Q: The target is RpoE, the sigma-24 specialized sigma subunit of DNA-directed RNA polymerase, from Spirochaetota. Its sequence is: MEFVEMIVTKEKELLKDYELIEAHKKGDSEALDILLTRYKNYIFNLSYRFMHNYEDAMDLTQDVLIRVYKAIDRYEERNYFKGWLYRIISNTAINMYSKAYRRESPYLEKLEIVDDKRYNTEKEYERIYLQEKIYNASTKLKGKQRDVFILRYYENYSYKEISDILNISSDSAKSNYSYALKKMKSLLEKERTLL
The binder is a nanobody, numbered sequentially along the chain shown, and it starts as: QVQLVESGGGVVQTGDSLMLSCTVSGHISSYATHGWFRQTPRKQREFVAAIVSRSDFEIYGNSVKGRFTVSRDNAKNMVYLRMNSLKPEDTAVYFCAVGNELFFRITYPSYMDYWGQGTQVTVSS

The predicted pose of the binder on its target:
């Protein structure tokens, strides 16, 4: 009995995303858990790119999982699941910004200087400082430009993959990345004079 | 070390209600998930319900959805399973469990970090 059940579980892990979603809708209590585990790194890595710190990324990841549980019954087969999931991640991040703003501690506007013994070389401090500046500037990008910047710059997706995730053309992905880089350059030049 | 103690099991009739309690002691992550599983002879532990500590979000196995309710009392370090409209097929040993990671794999017994000893629920025809 236990061996047979183990084999059935392993066979479910081979199912395509849509097949797992269909199984979930038919009452398979493991199917959605398998699907979300498949995307564990995708969800957490993007959450970290939106929030830029571990605790907020954990909160965002948990909120995303909850939203998927609530929304998955409305998922349509014609959708690309990875793209559908990206929209949930990005929209949840926006909602967290609204909550942080109302609590008068907006995480995205906060400049933090990390003085941690794990970062004990001047080159490591300079790298962390630059990454903080890049992050802060990236929060001022809007819409598709920010999406493409996150997916291309941080997560190194190809323009084809970005095209599929965002449901835009590859040429549009290239154009949005080009505009994002131009805006990032302008924003970082302004911050240089302030620092 | 985390310790879990279930109580509230017993023998009831079809259609009755029963509430199980789980006392949780020790340090757990703020991202912990509290789960309920059940086991009948010859079967693996079956996911019943879970509640996510940080948000109180509730997740149910399909066979119990609409009949069972999971809840928490954080001040008392208690987790509850309210079981309504009980059926003979709900007869099982019920276990509470805690997973200290984000709630990927909450339906998998192997990913729970801590388990109680279990309490028997028997539903007569």
């Amino acid at each position: 009995m236990e061996f047979v059940e183990m084999i059935v579980t392993k066979e479910k892990e081979l199912l395509k995303d849509y097949e797992l979603i269909e199984a979930h809708k038919k009452g398979d209590s493991e199917a959605l858990d398998i699907l979300l585990t498949r995307y564990k790194n995708y969800i957490f890595n993007l959450s970290y790119r939106f929030m830029h710190n571990y605790e907020d990324a954990m909160d965002l990841t948990q909120d995303v999982l909850i939203r998927v549980y609530k929304a998955i019954d409305r998922y349509e087969e014609r959708n690309y699941f990875k793209g559908w999931l990206y929209r949930i991640i990005s929209n949840t991040a926006i909602n967290m910004y609204s909550k942080a703003y109302r609590r008068e501690s907006p995480y995205l506007e906060k400049l933090e200087i990390v003085d941690d013994k794990r970062y004990n070389t001047e080159k490591e401090y300079e790298r962390i400082y630059l990454q903080e500046k890049i992050y802060n500037a990236s929060t001022k990008l809007k819409g598709k430009q920010r999406d493409v910047f996150i997916l291309r710059y941080y997560e190194n997706y190809s323009y084809k993959e970005i095209s599929d995730i965002l449901n835009i053309s590859s040429d549009s992905a290239k154009s949005n990345y080009s505009y994002a880089l131009k805006k990032m350059k302008s924003l970082l030049e302004k911050e240089r004079t302030l620092l | 070390q985390v310790q879990l103690v279930e109580s509230g099991g017993g023998v009831v009739q079809t259609g009755d209600s029963l509430m199980l309690s789980c006392t949780v002691s020790g340090h757990i992550s703020s991202y912990a998930t509290h789960g309920w599983f059940r086991q009948t002879p010859r079967k693996q532990r079956e996911f019943v319900a879970a509640i996510v500590s940080r948000s109180d979000f509730e997740i149910y196995g399909n066979s119990v959805k609409g009949r069972f309710t999971v809840s928490r009392d954080n001040a008392k370090n208690m987790v509850y399973l309210r079981m309504n409209s009980l059926k003979p097929e709900d007869t099982a040993v019920y276990f509470c469990a805690v997973g200290n990671e984000l709630f990927f794999r909450i339906t998998y017994p192997s990913y729970m970090d801590y388990w109680g000893q279990g309490t028997q629920v028997t539903v007569s025809s």
The structures are computed, and so is every effect on binding, which comes from how a structure prediction model rates the interface; nothing here is measured. Could you be kind and say whether after F57I the binder attaches to the target better than before?

A: No, it is predicted to attach far less well, so the starting design stays the incumbent. Phe57 is in CDR2, where its ring packs against the target's Ile66, Tyr69 and Lys70. With Ile57 the model settles on no trustworthy placement, so there are no new contacts to read. The likely reason is the loss of the aromatic ring, which a smaller aliphatic side chain doesn't replace.

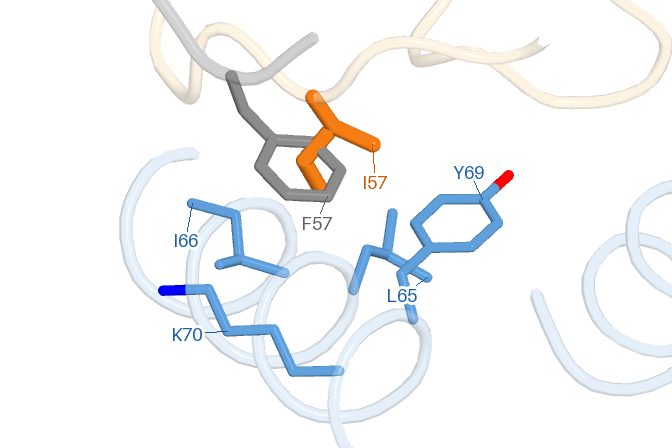
F57I, with the old side chain in gray, the new one in orange and the target's Leu65, Ile66, Tyr69 and Lys70 in blue. Only one of the repeated predictions is pictured each time, with dashes for its possible hydrogen bonds; a bond that most other predictions lack is treated as absent in the text.

Q: Next is a candidate with two replacements, Y31S + I59M. Is it likely to be harmful to binding?

A: Yes, likely very harmful by the prediction, and the incumbent is unchanged. Tyr31, in CDR1, packs on the target's Met58 and Asp59, and its side chain hydrogen-bonds to Asp59 and to the backbone of Glu55. Ile59, in CDR2, packs on Tyr69. Again the model gives no reliable pose for the new side chains. Serine is probably too small to do the work of Tyr31, but the two replacements came together, so the blame can't be divided.

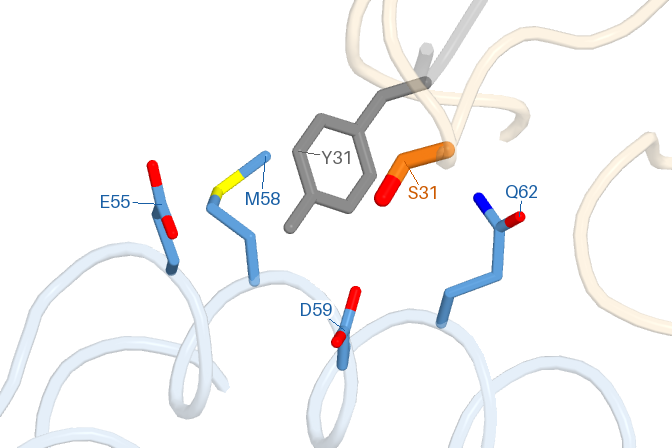
Y31S, shown with the target's Glu55, Met58, Asp59 and Gln62.

Q: Tell me whether the S30R + Y108F variant gains or loses affinity for the target.

A: It gains affinity, by the prediction, and becomes the incumbent. Ser30, in CDR1, had no steady contact with the target; Arg30 forms a salt bridge with Asp59. In CDR3, Tyr108 only grazed Thr9, Asp33 and Ile34, whereas Phe108 packs on all three and on Glu30. The neighboring Thr107 also gains a side-chain hydrogen bond to the backbone of Ser29. A new pairing of opposite charges plausibly helps, though the pair doesn't show how much each replacement gives.

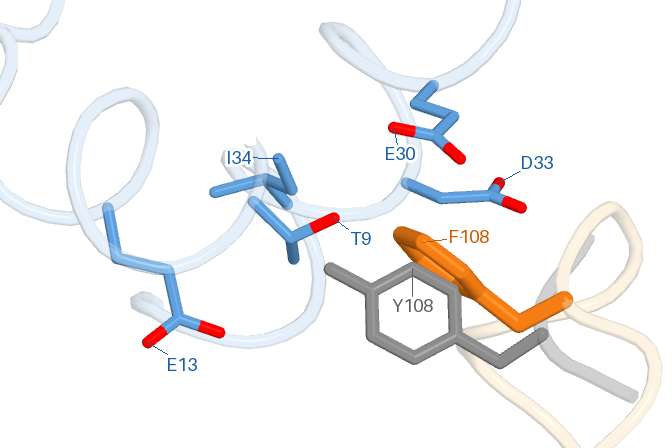
Y108F, shown with the target's Thr9, Glu13, Glu30, Asp33 and Ile34.

Q: Arg30 and Phe108 are now carried forward. When comparing with the incumbent, could you tell me if the F57M + F104Q version has improved binding to the target?

A: No, predicted binding has declined, and by a large margin; the incumbent stands. Phe57 is the CDR2 ring on Ile66, Tyr69 and Lys70. Phe104, in CDR3, packs on the target's Leu36, Lys40, Thr61 and Leu65. Neither new side chain is placed with confidence. Putting polar glutamine where a ring met two leucines is a plausible cost, but Met57 may share the blame.

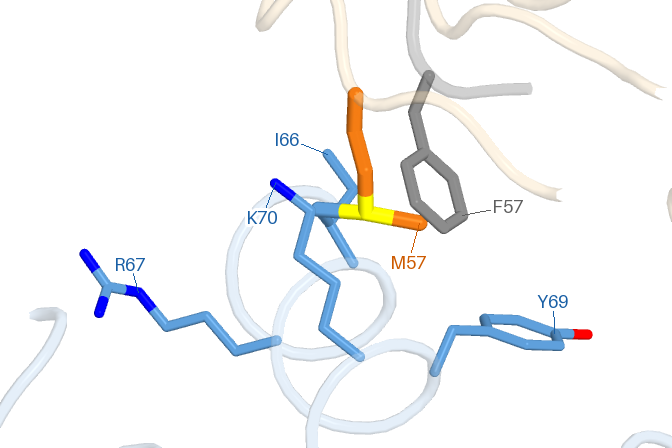
F57M, shown with the target's Ile66, Arg67, Tyr69 and Lys70.

Q: Say what L102F does to the interaction with the target.

A: Nothing notable; the interaction is predicted to hold at about the same strength, and the incumbent keeps Leu102. This CDR3 leucine packs on the target's Met58, Thr61 and Gln62. Phe102 keeps Met58 and Thr61 but drops Gln62, while nearby Phe104 picks up Thr37. One contact gained for one lost may be why little changes: either hydrophobic side chain seems to serve here.

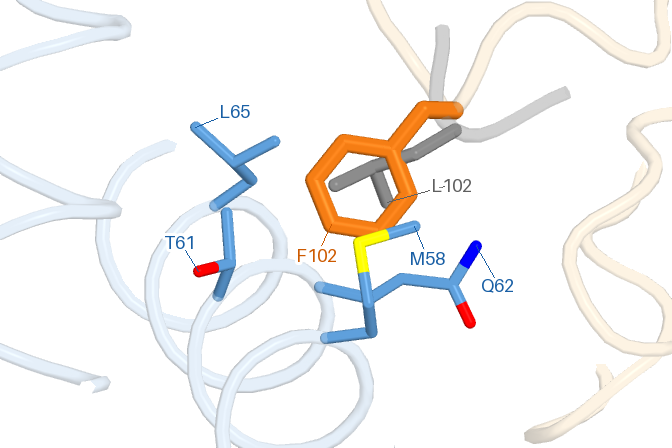
L102F, shown with the target's Met58, Thr61, Gln62 and Leu65.

Q: Label the S55Q variant as gain, loss, or neutral with respect to binding.

A: Gain, as predicted, and Gln55 joins the incumbent. Ser55, in CDR2, hardly reached the target's Ile66. Gln55 packs on Ile66 and hydrogen-bonds to Asp63. Other contacts appear too: Gln44 hydrogen-bonds to Glu5, Arg54 to Gln62, and the backbone of Phe104 to Thr37. This was the only replacement, so the gain belongs to it, probably because the longer polar side chain can reach Asp63.

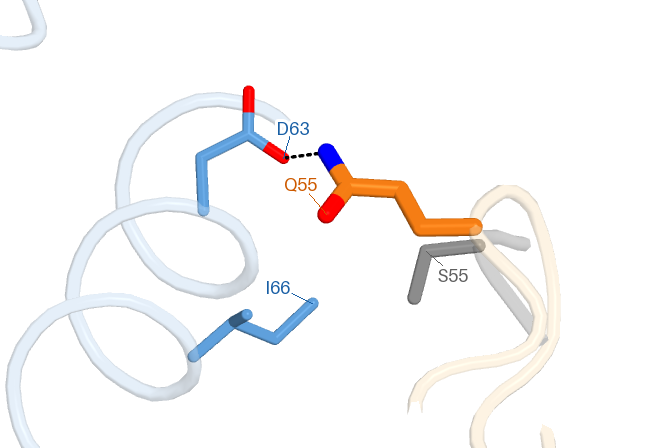
S55Q, shown with the target's Asp63 and Ile66.

Q: Could you say whether after V52L + L102F the binder attaches to the target better than before?

A: No, about as before, according to the prediction, so neither replacement is kept. In CDR2, Val52 packs on Gln62; Leu52 does so too and adds Ile66. In CDR3, Phe102 now only skims Met58, where Leu102 packs on Met58, Thr61 and Gln62. Around them, Arg54 shifts its contacts, Gln44 loses its hydrogen bond to Glu5, and Phe103 comes off Ile66. Gains and losses seem roughly to cancel.

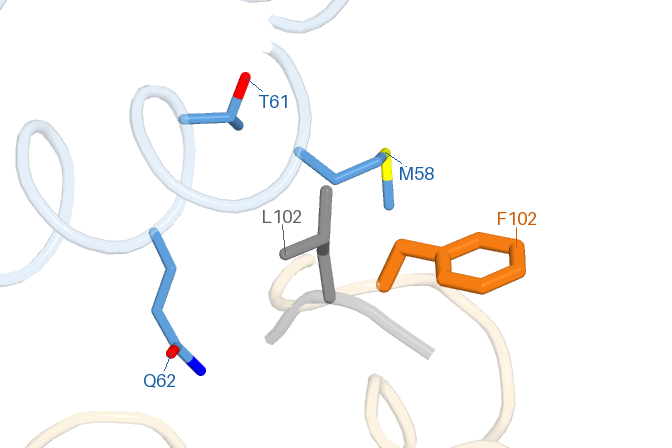
L102F in the V52L + L102F candidate, shown with the target's Met58, Thr61 and Gln62.

Q: Is F57L + F108I likely to be harmful to binding?

A: Yes, likely harmful, the prediction says, and the incumbent stays. Yet the replaced positions keep their partners: Leu57 still packs on Ile66, Tyr69 and Lys70, and Ile108 on Thr9, Glu30, Asp33 and Ile34. What goes is nearby: the hydrogen bonds from Gln44 to Glu5 and from Arg54 to Gln62, and Val52's packing on Gln62. The contact list explains the loss only partly; two aromatic rings giving way to aliphatic side chains may account for the rest.

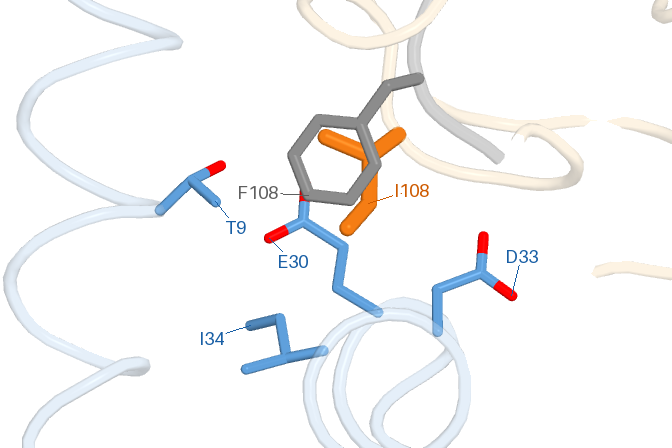
F108I, shown with the target's Thr9, Glu30, Asp33 and Ile34.

Q: Tell me whether the F57M + F108L variant gains or loses affinity for the target.

A: It loses affinity, and heavily, in the model's estimate; the incumbent is unchanged. Met57 still packs on Ile66 and Lys70 but no longer on Tyr69. Leu108 keeps only Glu30, where Phe108 also packs on Thr9, Asp33 and Ile34. Gln44 and Arg54 lose their hydrogen bonds to Glu5 and Gln62. Flexible or aliphatic side chains seem to cover these surfaces less well than phenylalanine, though the pair can't show which position matters more.

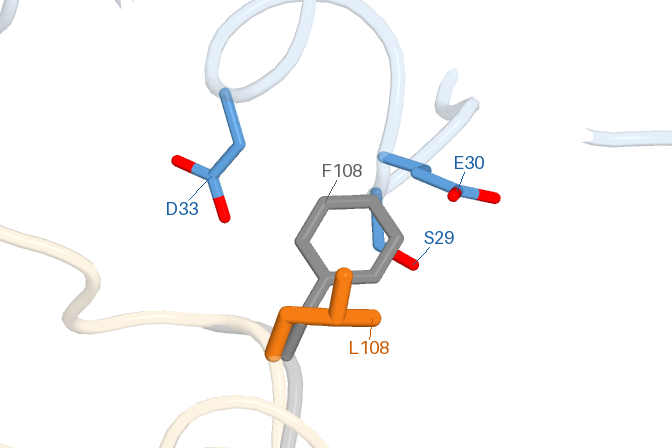
F108L, with the old binder laid onto the new pose and the target's Ser29, Glu30 and Asp33.

Q: Compared with the incumbent, has the R54K + R105Q version improved binding to the target?

A: No, predicted binding has declined sharply, and both arginines stay. In the incumbent, Arg54 of CDR2 makes salt bridges with Asp59 and Asp63, packs on Asp59 and hydrogen-bonds to Gln62. Lys54 keeps only the salt bridge with Asp59. In CDR3, Arg105 has a salt bridge with Glu13 and packs on Thr37; Gln105 keeps Thr37, adding a hydrogen bond, but has no charge to offer Glu13. Tyr31 also loses its hydrogen bond to Asp59. Fewer charge pairings against an acidic surface is the likely theme, with the two shares unresolved.

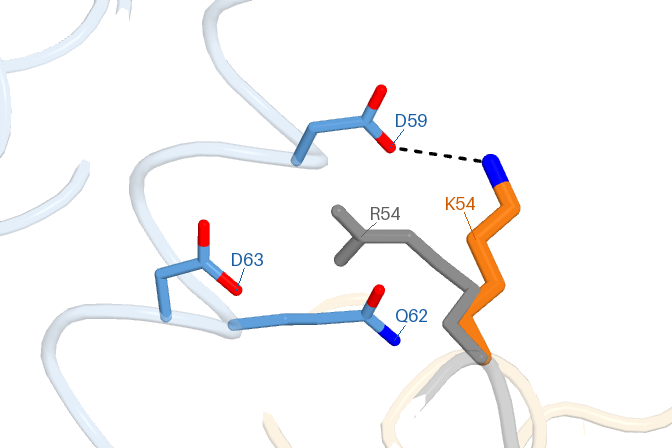
R54K, shown with the target's Asp59, Gln62 and Asp63.

Q: Say what F57W does to the interaction with the target.

A: Nothing notable; the interaction is expected to hold, and the incumbent keeps Phe57. Trp57 packs on Gln62, Leu65, Ile66 and Tyr69, giving up Lys70. Elsewhere, Asn62 comes off Gly27 and the backbone of Phe104 loses its hydrogen bond to Thr37. A second aromatic side chain is tolerated at this position, which suggests that the ring is what counts.

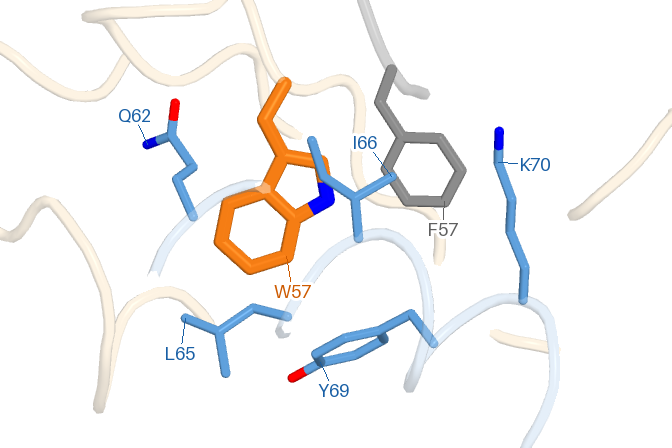
F57W, shown with the target's Gln62, Leu65, Ile66, Tyr69 and Lys70.

Q: Label the Y31Q + F103L variant as gain, loss, or neutral with respect to binding.

A: Loss, by the prediction, so the incumbent remains. Gln31 keeps a hydrogen bond to Asp59 and adds one from its backbone to Gln62, but it gives up the packing on Met58 and Asp59 and the bond to the backbone of Glu55. In CDR3, Phe103 packs on Gln62, Leu65, Ile66 and Tyr69; Leu103 packs on Leu65 alone, with a backbone hydrogen bond to Gln62. Losing two aromatic side chains probably costs more than the new hydrogen bonds return, but the pair leaves their shares open.

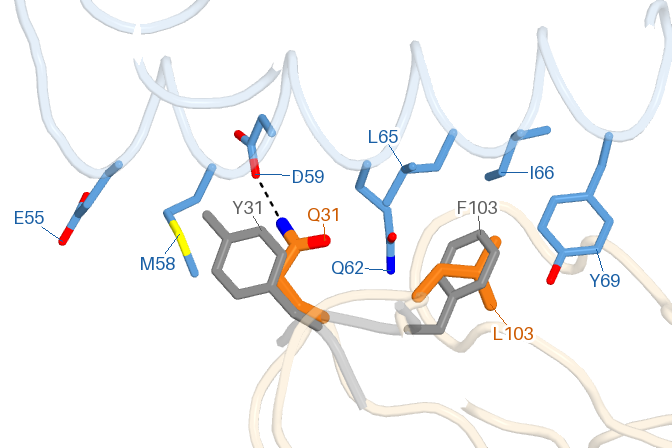
Y31Q and F103L, shown with the target's Glu55, Met58, Asp59, Gln62, Leu65, Ile66 and Tyr69.

Q: After T107R, does the binder attach to the target better than before?

A: No, about as before, in the prediction, and Thr107 stays. This CDR3 threonine packs on Ser29 and Asp33, and hydrogen-bonds to Asp33 and to the backbone of Ser29. Arg107 keeps the packing and the backbone hydrogen bond to Asp33, and adds a salt bridge with Asp33 and a hydrogen bond to Tyr69. It loses the bond to Ser29, and Asn62 comes off Gly27. The new charge pairing probably just offsets what is lost.

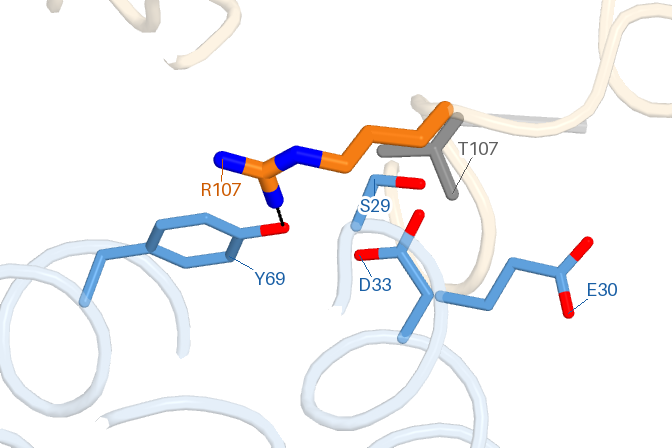
T107R, shown with the target's Ser29, Glu30, Asp33 and Tyr69.

Q: Is H34F + G99R likely to be harmful to binding?

A: No, likely beneficial, the prediction says, and both replacements join the incumbent. Neither position, 34 in CDR1 or 99 in CDR3, has steady contact with the target before or after. The changes are elsewhere: Gln44 trades its hydrogen bond to Glu5 for packing on Met1, Phe104 gains packing on Thr37 but loses its backbone bond there, and Arg105 gains a backbone hydrogen bond to Asp33. Thr107 loses its bond to the backbone of Ser29. These mixed shifts don't clearly explain the gain; an indirect effect through the binder's own loops is possible.

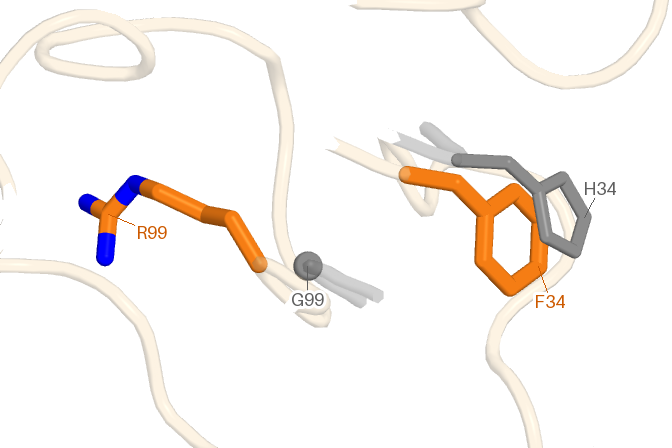
H34F and G99R, with no target residue close enough to be drawn.

Q: Phe34 and Arg99 are now carried forward. Does the R54K + F108Y variant gain or lose affinity for the target?

A: It loses affinity, as modelled, and the incumbent stands. Lys54 holds both salt bridges, with Asp59 and Asp63, but swaps the hydrogen bond to Gln62 for packing and no longer packs on Asp59. Tyr108 still packs on Thr9, Asp33 and Ile34, but not on Glu30. The contact losses are modest, and the prediction doesn't say which replacement matters more.

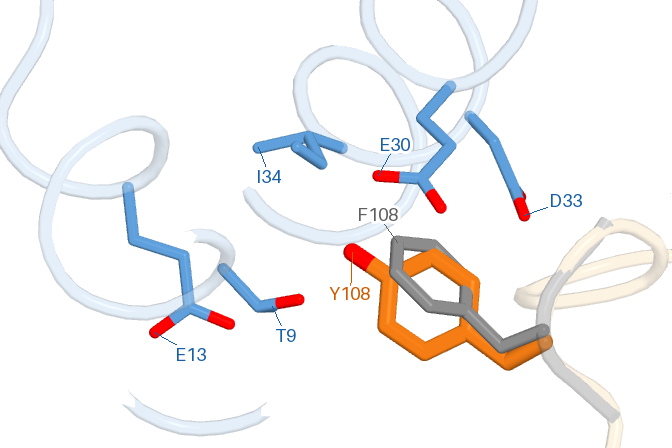
F108Y, shown with the target's Thr9, Glu13, Glu30, Asp33 and Ile34.

Q: Set against the incumbent, has the R54L + F104W version improved binding to the target?

A: No, predicted binding has declined, and the incumbent is kept. Leu54 merely brushes Gln62, and both salt bridges are gone. Trp104 keeps all of Phe104's partners, Leu36, Thr37, Lys40, Thr61 and Leu65, and adds Ile43. New hydrogen bonds to Gln62 come from Gln55 and from the backbone of Ser53, while Gln44 comes off Met1. The missing charge at 54 is the likelier cause, though the pairing leaves that unproven.

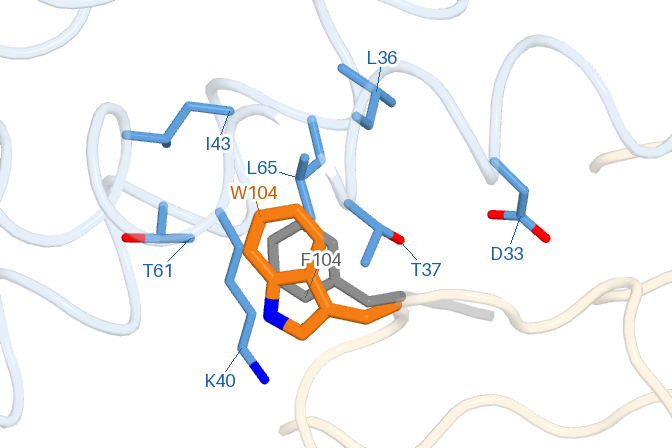
F104W, shown with the target's Asp33, Leu36, Thr37, Lys40, Ile43, Thr61 and Leu65.

Q: Say what R54Y + F103Y does to the interaction with the target.

A: It is predicted to loosen the interaction, so neither replacement is kept. Tyr54 packs on Asp59, Gln62 and Asp63 and hydrogen-bonds to Asp63, but it can't form Arg54's salt bridges. Tyr103 keeps Gln62 and Leu65 and loses Ile66 and Tyr69. Lost charge and thinner packing both fit the result, and nothing here separates them.

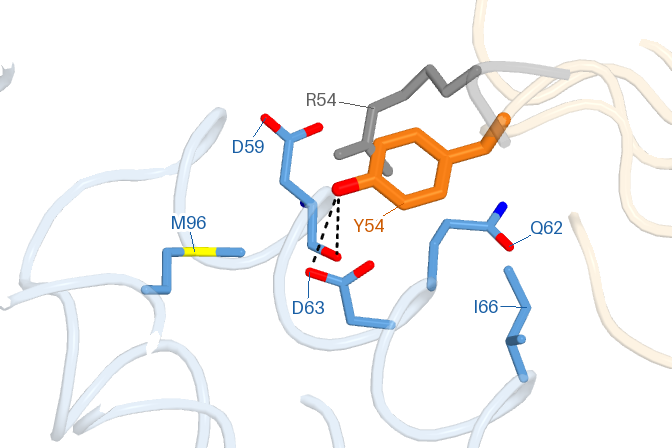
R54Y, shown with the target's Asp59, Gln62, Asp63, Ile66 and Met96.

Q: Which design is the overall best, then?

A: The incumbent carrying S30R, Y108F, S55Q, H34F and G99R, which is predicted to bind far better than the starting design. Its sequence is: QVQLVESGGGVVQTGDSLMLSCTVSGHISRYATFGWFRQTPRKQREFVAAIVSRQDFEIYGNSVKGRFTVSRDNAKNMVYLRMNSLKPEDTAVYFCAVRNELFFRITFPSYMDYWGQGTQVTVSS

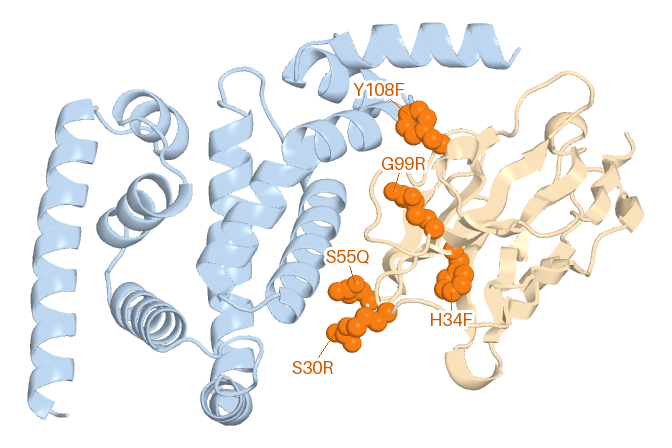
The whole final complex, with the target in pale blue, the binder in pale orange and the side chains that differ from the start as orange spheres.

Q: What does this target want from a binder?

A: The predictions favor aromatic side chains on its hydrophobic patches and positive charge beside its acidic residues. Position 57 needs a ring against Ile66 and Tyr69: phenylalanine and tryptophan do about equally well, isoleucine alone fails badly, and leucine and methionine appear only in losing pairs. Phenylalanine also looks best at 103, 104 and 108, and tyrosine at 31, though the evidence there comes from paired replacements.

For charge, keep arginine at 54, facing Asp59 and Asp63. Lysine, leucine and tyrosine there all sit in losing candidates, each with a second replacement. Arg30 and Arg105 plausibly help in the same way, at Asp59 and Glu13, but neither was isolated. Glutamine at 55, reaching Asp63, has the clearest support, since it was tested alone.

Positions 102 and 107 are more forgiving: phenylalanine at 102 and arginine at 107 change little. Phe34 and Arg99 are worth keeping together, for reasons the contacts don't reveal. What to avoid is trading the central rings for aliphatic or polar side chains, or giving up the arginine at 54.